# Design review: a minibinder against dihydropteridine reductase

Target, dihydropteridine reductase: MSYAGRVIVYGGRGALGAKCISHFKANNFWVGSIDLAENAEADVNILVKREDSLQDQETSILSSVNSSLNGSKLDGIFCVAGGWAGGNASKDLVKNSELMWNQSVCSSLIAASLAAQCLKEGGIIQLTGAKAALDATPGMIGYGLAKAAVHHLTKSLSQKDGGLPNNAVAVAILPVTLDTPMNRKWMPKADFSTWTPLEFVADLFIRWASGKDRPQSGSLLKLETTNHQTDVTPA

Starting minibinder: SVQEQVQDEFDKFLEGIPEKDRDEYREVYGAFLMEYLRAGPKSLAAKQAWLKALVEMLAAMKKENDARQAAAAQ

Predicted complex (target, then binder):
Amino acid sequence: MSYAGRVIVYGGRGALGAKCISHFKANNFWVGSIDLAENAEADVNILVKREDSLQDQETSILSSVNSSLNGSKLDGIFCVAGGWAGGNASKDLVKNSELMWNQSVCSSLIAASLAAQCLKEGGIIQLTGAKAALDATPGMIGYGLAKAAVHHLTKSLSQKDGGLPNNAVAVAILPVTLDTPMNRKWMPKADFSTWTPLEFVADLFIRWASGKDRPQSGSLLKLETTNHQTDVTPA
Amino acid sequence: SVQEQVQDEFDKFLEGIPEKDRDEYREVYGAFLMEYLRAGPKSLAAKQAWLKALVEMLAAMKKENDARQAAAAQ
Repeated sequence: MSYAGRVIVYGGRGALGAKCISHFKANNFWVGSIDLAENAEADVNILVKREDSLQDQETSILSSVNSSLNGSKLDGIFCVAGGWAGGNASKDLVKNSELMWNQSVCSSLIAASLAAQCLKEGGIIQLTGAKAALDATPGMIGYGLAKAAVHHLTKSLSQKDGGLPNNAVAVAILPVTLDTPMNRKWMPKADFSTWTPLEFVADLFIRWASGKDRPQSGSLLKLETTNHQTDVTPA
Repeated sequence: SVQEQVQDEFDKFLEGIPEKDRDEYREVYGAFLMEYLRAGPKSLAAKQAWLKALVEMLAAMKKENDARQAAAAQ
């Protein structure tokens, strides 16, 4: 075994997840992917069934990851599973809040549980918030609630009693808009200079997994792009 | 409202998409709305142009999916 390190990408089938897996593999990392569908570039694939209870999903994922690691520990866990849903008090609030909870909060909770058991001392767990959720999100209240819960979870994990291994870092990224093939396809006339490149994020995660330029634990890091330049700043 | 009607049509469109692919469409739809909110149209004309673009995007998504389903049925 001669890997530079071992990471899990939760959400490995999505655009950012796929980019992260590709970049980690190019840097000689062992990569496990957790998603609804396989990513062929990952060393192992762990498939999630959203109809399963949260506890059953947790049990299955922990078992599969432990079996795949065979006694090794993770350098990083990158939870980039996401989603979006609209709604307000007069329309779809309850339904879409449940959807966003299942997609963003539940995945983040399982990633945190995995970190408690499988992350190295000094390892990193990254969760995905949203810059928009630092403020009110009228028209997408359930989205804002879920992302605010992820921000809270990140801060909680960073504390002494948060349950992570010693010296672990918990961090959230708070994107605005990522430059994805689907966004390019469906919004071809948008101003791409304000979209954060997937490569920028993937390179950031590689540095963090390698122990470089790591943020203070509990950080909520805004990713704001103007004129093709991405700033990473604490909220 | 027109925005609420488009949301309902988008939700119906998603019912025809496999579960594993739905999140990508939701994220695009959300990104479109966030571009609008960030730019904050100040005129009726800008708001109407934005709504037209939203309707056109959804129509394009539906057209592509219908073509894909038709090809798979052959």

All structures and effects on binding described here were computed, so they are plausible estimates and not measurements.

## 1. Glutamate 19 to aspartate

Changing glutamate 19 to aspartate, in the binder's second helix, left predicted affinity about the same. Glu19 had formed a salt bridge with target Arg50, whereas the shorter aspartate found no lasting partner. That ion pair apparently contributed little, and the starting design remained the parent.

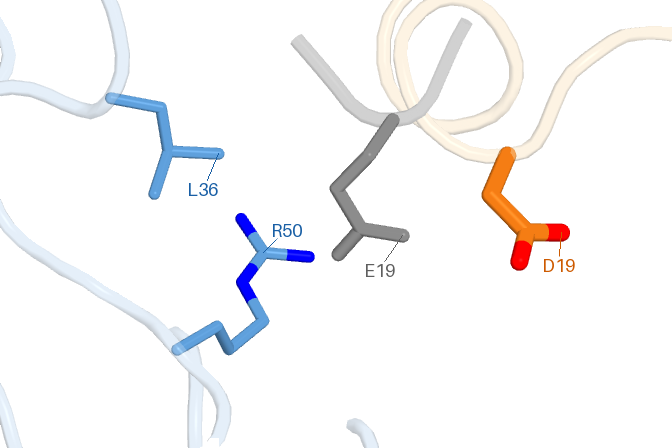
Glutamate 19 to aspartate beside target Leu36 and Arg50, with the old side chain in gray, the new one in orange and target residues in blue. In every panel, a dashed line is a polar contact in that particular model; the discussion ignores those that don't recur across predictions.

## 2. Alanine 31 to glutamine

The candidate with alanine 31 to glutamine, also in helix 2, was predicted to bind about as well as the parent. Ala31 had only grazed target Thr177, Asn183 and Met187. Glutamine hydrogen-bonded to the target's Thr177 and Val176 backbone and lay against Met187, while binder Met34 gained contact with target Tyr143. The cost of removing water from the amide may have offset these gains. The substitution was not kept.

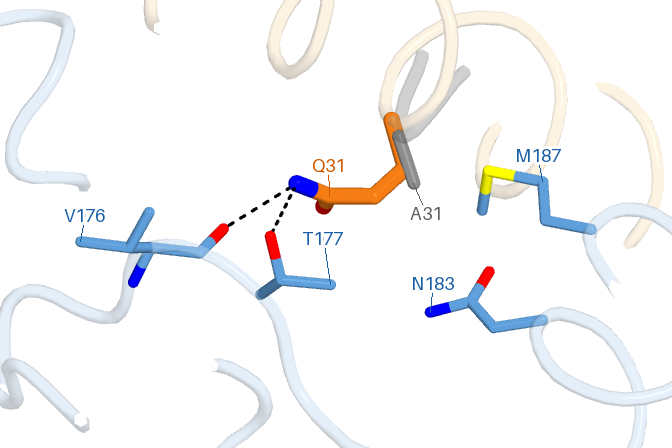
Alanine 31 to glutamine, with target Val176, Thr177, Asn183 and Met187.

## 3. Alanine 60 to glutamate

In helix 3, alanine 60 to glutamate made no appreciable difference to predicted binding. Both side chains rested against target Trp186, and binder Arg38 gained a hydrogen bond to target Thr194. The added carboxylate presumably offered the indole ring little beyond what a methyl group already had. The parent was unchanged.

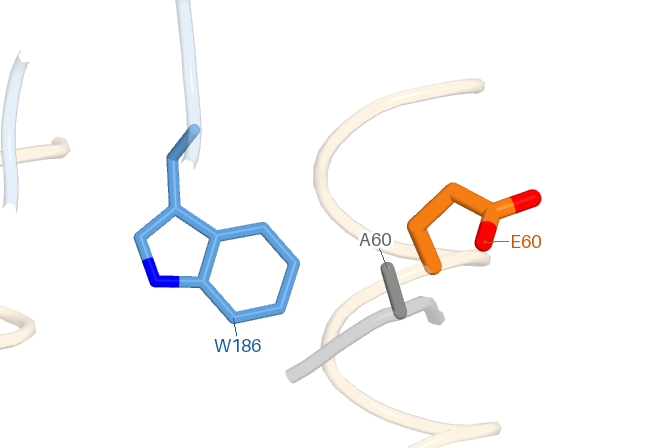
Alanine 60 to glutamate, next to target Trp186.

## 4. Aspartate 11 to serine

Aspartate 11 to serine, in helix 1, was predicted to improve binding. Asp11 had held its negative charge close to target Asp92, whereas the small, neutral serine merely brushed target Lys91. Relief of that repulsion is the likeliest explanation.

Contacts also shifted elsewhere. Binder Arg26 reached target Ala85, binder Glu19 lost its salt bridge to target Arg50, and binder Tyr25 left target Met182 and Trp186. This candidate became the parent.

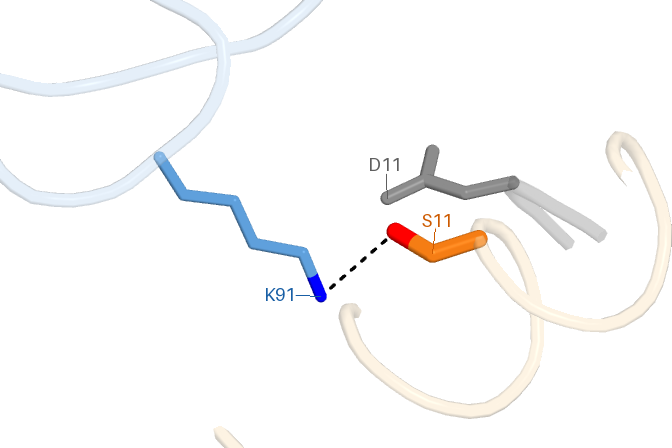
Aspartate 11 to serine near target Lys91, with the old binder laid onto the new pose.

## 5. Glycine 30 to histidine and glutamate 35 to alanine

Predicted affinity increased when glycine 30 to histidine was combined with glutamate 35 to alanine, both in helix 2. Gly30 had scarcely reached target Trp84, but histidine set its ring against both Trp84 and Tyr143. Ala35 gave up the glutamate's hydrogen bond to target Trp195 and lightly touched Met187. Binder Glu27 traded contact with target Gly83 for a hydrogen bond to Thr180, and binder Val28 gained target Met187.

Filling the space beside two aromatic rings could explain the gain, as could removing a charge near a nonpolar surface, but the effects were not separated. Both substitutions were carried forward, with Ser11, in the new parent.

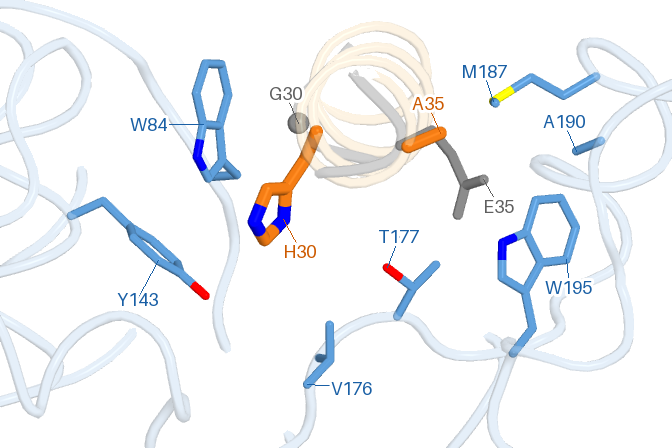
Glycine 30 to histidine and glutamate 35 to alanine, with target residues including Trp84, Tyr143, Met187 and Trp195.

## 6. Valine 28 to isoleucine and alanine 31 to glycine

Together, valine 28 to isoleucine and alanine 31 to glycine were predicted to destabilize the complex. Val28 had nestled among target Met182, Trp186 and Met187; isoleucine kept the first two but met Asn183 in place of Met187. Gly31 made only faint contacts. Binder Glu24 left target Met182, and binder Glu27 moved from target Thr180 to Gly83 and the Trp84 backbone. Extra bulk at 28 or glycine's tendency to loosen a helix could have been responsible. Neither was kept.

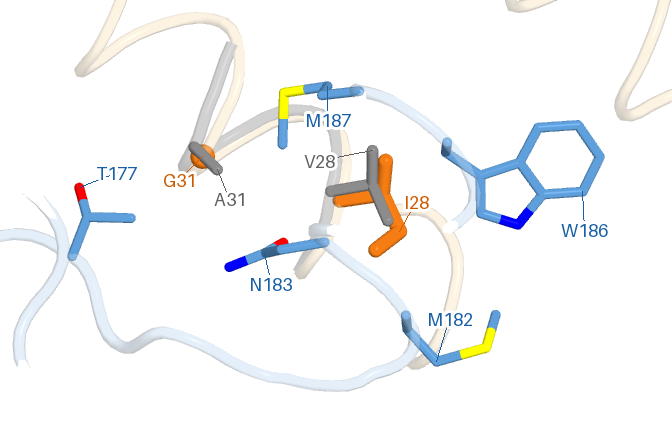
Valine 28 to isoleucine and alanine 31 to glycine, with target Thr177, Met182, Asn183, Trp186 and Met187.

## 7. Alanine 31 to leucine

With alanine 31 to leucine, the candidate was inferior to the parent by the score. Leucine pressed against target Thr177, Asn183, Met187 and Trp195, engaging much more than alanine had. However, binder Glu27 lost its bond to target Thr180, binder Val28 lost target Met187, and binder His30 exchanged target Tyr143 for Met140 and a hydrogen bond to Trp84.

Glutamine had been tolerated here on an earlier parent, so size alone is a doubtful explanation. A branched, nonpolar side chain may have suited this partly polar site poorly and displaced its neighbors. Ala31 stayed.

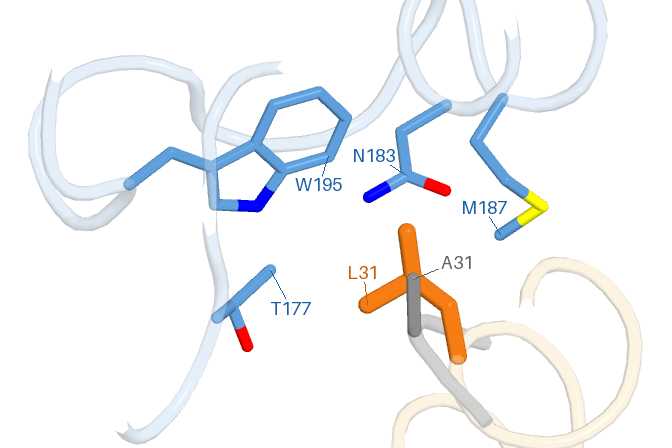
Alanine 31 to leucine among target Thr177, Asn183, Met187 and Trp195.

## 8. Glutamate 64 to leucine

Glutamate 64 to leucine, in helix 3, was predicted to impair binding severely. Glu64 had both paired with target Lys185 and leaned against Trp186. Leucine preserved the tryptophan contact but could not form the salt bridge, and no other contact changed. This pointed to the negative charge as the valuable feature, and the parent kept Glu64.

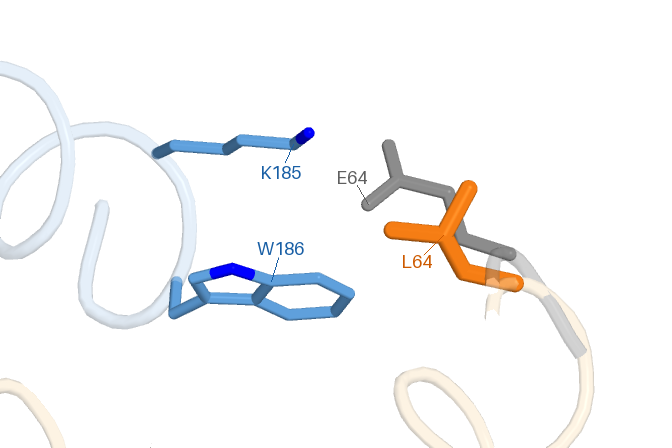
Glutamate 64 to leucine, with target Lys185 and Trp186.

## 9. Arginine 38 to serine

Predicted binding was essentially unaffected by arginine 38 to serine in helix 2. Arginine had lain against target Thr194, while serine made no persistent contact. That interaction seemed dispensable, but removing it brought no advantage and the parent stood.

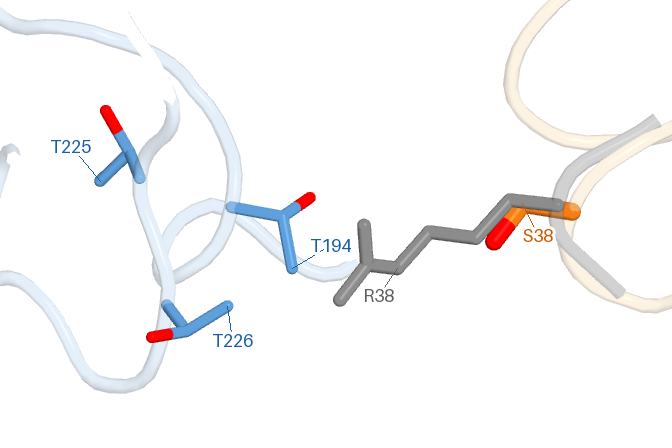
Arginine 38 to serine, with target Thr194, Thr225 and Thr226.

## 10. Glutamate 24 to proline and methionine 61 to serine

Pairing glutamate 24 to proline with methionine 61 to serine sharply decreased predicted affinity. Pro24 still touched target Met182, but proline lacks the backbone hydrogen that helices use for bonding and may have distorted helix 2. In helix 3, Ser61 retained little of methionine's contact with target Trp186. Binder Glu27 and Val28 also lost target Thr180 and Met187, respectively. Either substitution could account for the decline, and both were dropped.

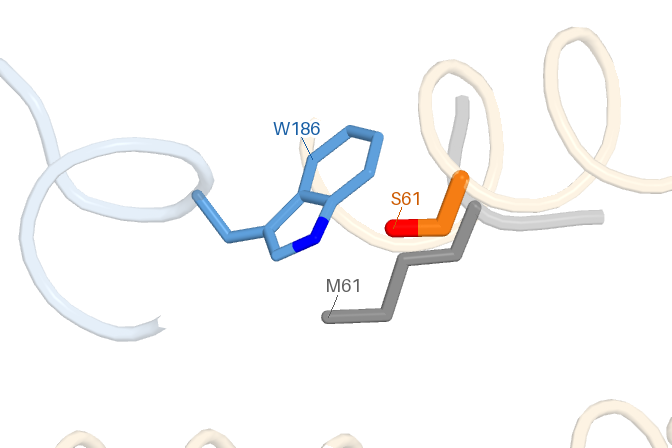
Methionine 61 to serine, beside target Trp186.

## 11. Valine 28 to phenylalanine and tyrosine 29 to phenylalanine

The candidate carrying valine 28 to phenylalanine and tyrosine 29 to phenylalanine was predicted to bind far worse. Phe28 kept valine's partners and added target Asn183, and Phe29 still met target Trp84. Some contacts appeared elsewhere, including the salt bridge from binder Glu19 to target Arg50, but binder Arg26, Glu27 and Glu64 lost target Ala85, Thr180 and Trp186, respectively.

The large ring at 28 may have wedged the binder out of position, although a role for the missing tyrosine hydroxyl cannot be excluded. The parent was retained.

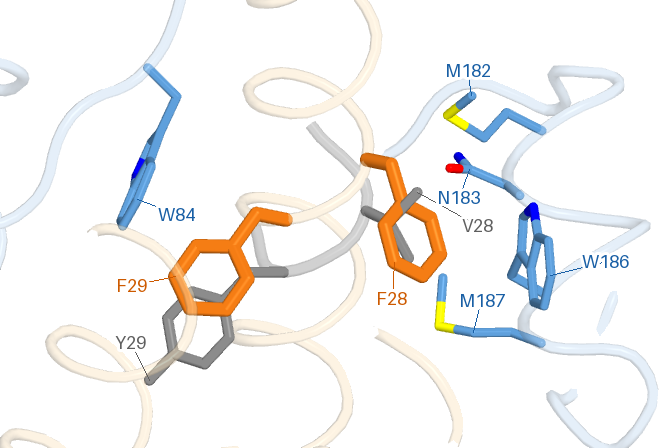
Valine 28 and tyrosine 29 each changed to phenylalanine, with target Trp84, Met182, Asn183, Trp186 and Met187.

## 12. Leucine 33 to tyrosine

Leucine 33 to tyrosine, in helix 2, was predicted to destabilize the complex. Tyrosine made fuller contact with target Trp84 and Met140, which leucine had only skimmed, but the hydrogen bond from binder Glu27 to target Thr180 disappeared. Accommodating the ring may have shifted the helix at a cost greater than the new packing repaid. Leu33 stayed.

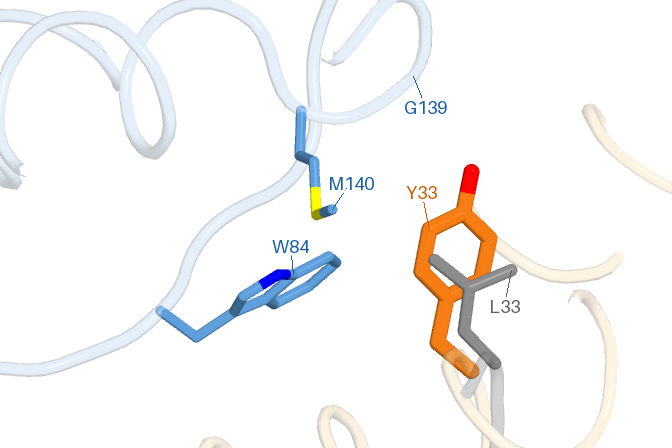
Leucine 33 to tyrosine, with target Trp84, Gly139 and Met140.

## 13. Histidine 30 to glycine and glutamate 64 to aspartate

Reverting histidine 30 to glycine while changing glutamate 64 to aspartate gave a candidate inferior by the score. Asp64 maintained both the salt bridge to target Lys185 and the contact with Trp186. Gly30 lost target Tyr143 and most of its contact with Trp84, and binder Glu27 slipped from target Thr180 back to Gly83. These changes implicate the missing histidine, though the shorter acid may also have contributed. Neither substitution was adopted.

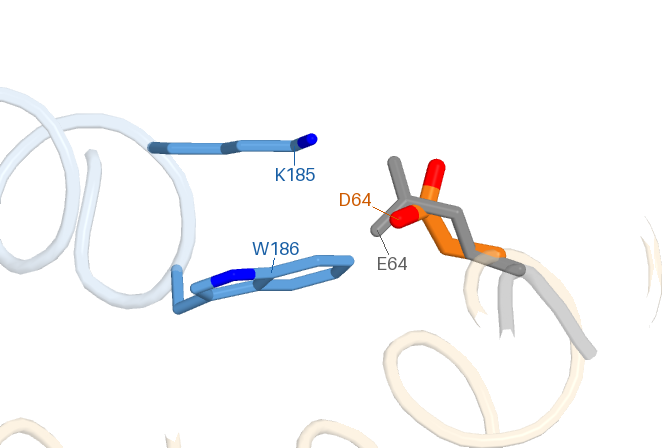
Glutamate 64 to aspartate, with target Lys185 and Trp186.

## 14. Glutamate 27 to asparagine and histidine 30 to isoleucine

A large decrease in predicted affinity followed glutamate 27 to asparagine together with histidine 30 to isoleucine. Asn27 made no bond to target Thr180 and sat loosely near Gly82, Gly83 and Asn183. Ile30 contacted target Trp84 and Tyr143, as histidine had, and added Met140. Binder Asp23 lost its hydrogen bond to target Gln103, and binder Arg26 lost target Ala85. Nonpolar packing apparently could not replace the polar interactions, but neither substitution was tested alone. The parent remained in place.

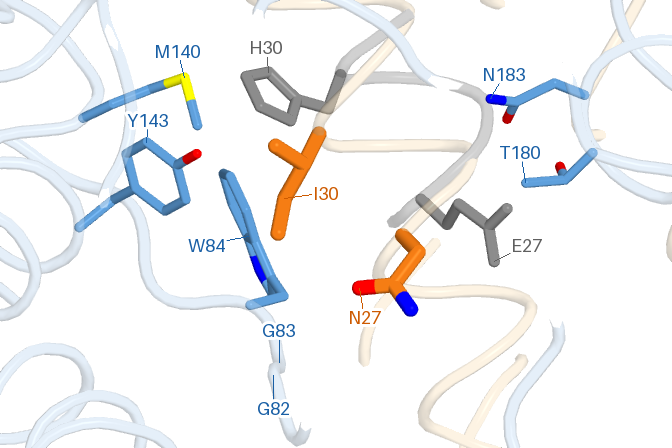
Glutamate 27 to asparagine and histidine 30 to isoleucine, with target residues including Trp84, Met140, Tyr143 and Thr180.

## 15. Aspartate 8 to glutamine

Aspartate 8 to glutamine, in helix 1, was level with the parent by the score. The salt bridge to target Lys91 vanished, and glutamine found no stable replacement. Ion pairs open to water often contribute little, which may have been the case here. The substitution was not carried forward.

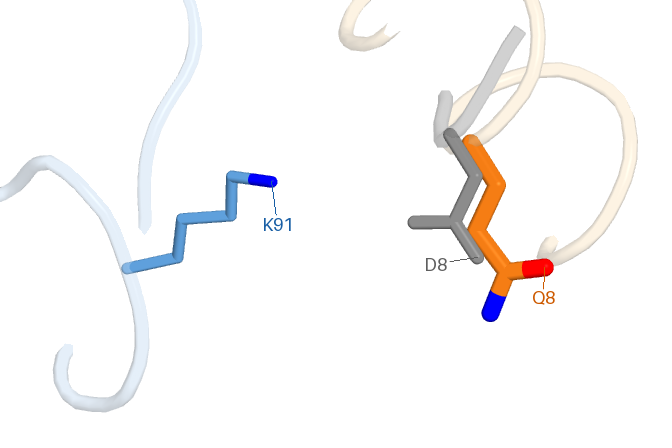
Aspartate 8 to glutamine, near target Lys91.

## 16. Tyrosine 29 to lysine

Changing tyrosine 29 to lysine in helix 2 was predicted to impair binding greatly. Lysine still lay against target Trp84, while binder Tyr25 gained target Met182 and binder His30 bonded to the backbone of target Val176. The contacts alone did not explain the loss. A flexible, charged chain was probably a poor substitute for an aromatic ring beside tryptophan, and Tyr29 was kept.

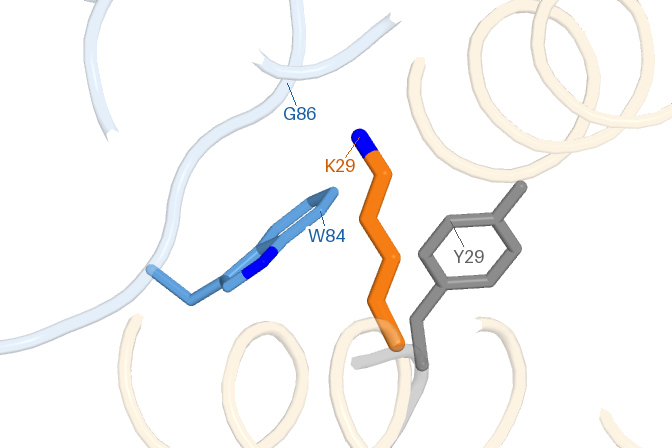
Tyrosine 29 to lysine, with target Trp84 and Gly86.

## The final design and what the target favors

Candidate 5 was the best overall, carrying aspartate 11 to serine, glycine 30 to histidine and glutamate 35 to alanine. It was predicted to bind far better than the starting design, and its interface was modelled with confidence.

Final sequence: SVQEQVQDEFSKFLEGIPEKDRDEYREVYHAFLMAYLRAGPKSLAAKQAWLKALVEMLAAMKKENDARQAAAAQ

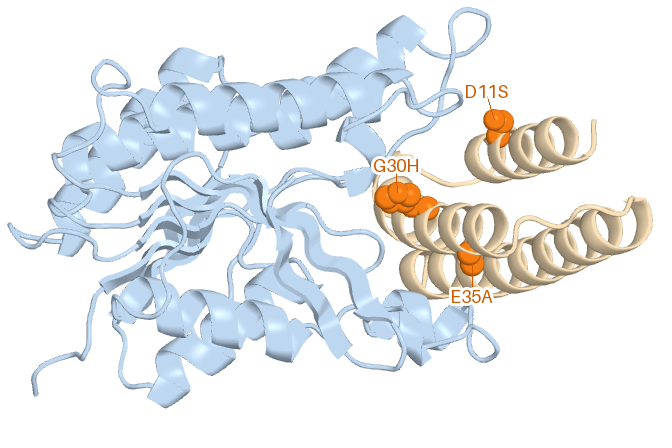
The whole final complex, with the target in pale blue, the binder in pale orange and the side chains that differ from the start as orange spheres.

The predictions favored a binder built around two target tryptophans. At target Trp84, binder Arg26, Tyr29 and His30 supplied the contacts, with rings apparently preferred at 29 and 30 and the histidine also reaching target Tyr143. Around target Trp186, Met182 and Met187, the favored binder presented a compact Val28 with nonpolar Phe32, Met57 and Met61.

Among the binder's polar positions, the predictions favored an acid at 64 facing target Lys185 and a neutral residue at 11 near target Asp92. The bond from binder Glu27 to target Thr180 also appeared worth preserving, since every candidate that lost it fared worse, although its contribution was never isolated. Alanine served at 31 and 35, while positions 8, 19, 38 and 60 each tolerated the one substitution tried.

The predictions disfavored leucine at 31 or 64, tyrosine at 33 and lysine at 29. They also disfavored paired substitutions that enlarged residue 28, put glycine or proline into helix 2, or shortened Met61. Added bulk was favored only when the key contacts around it survived.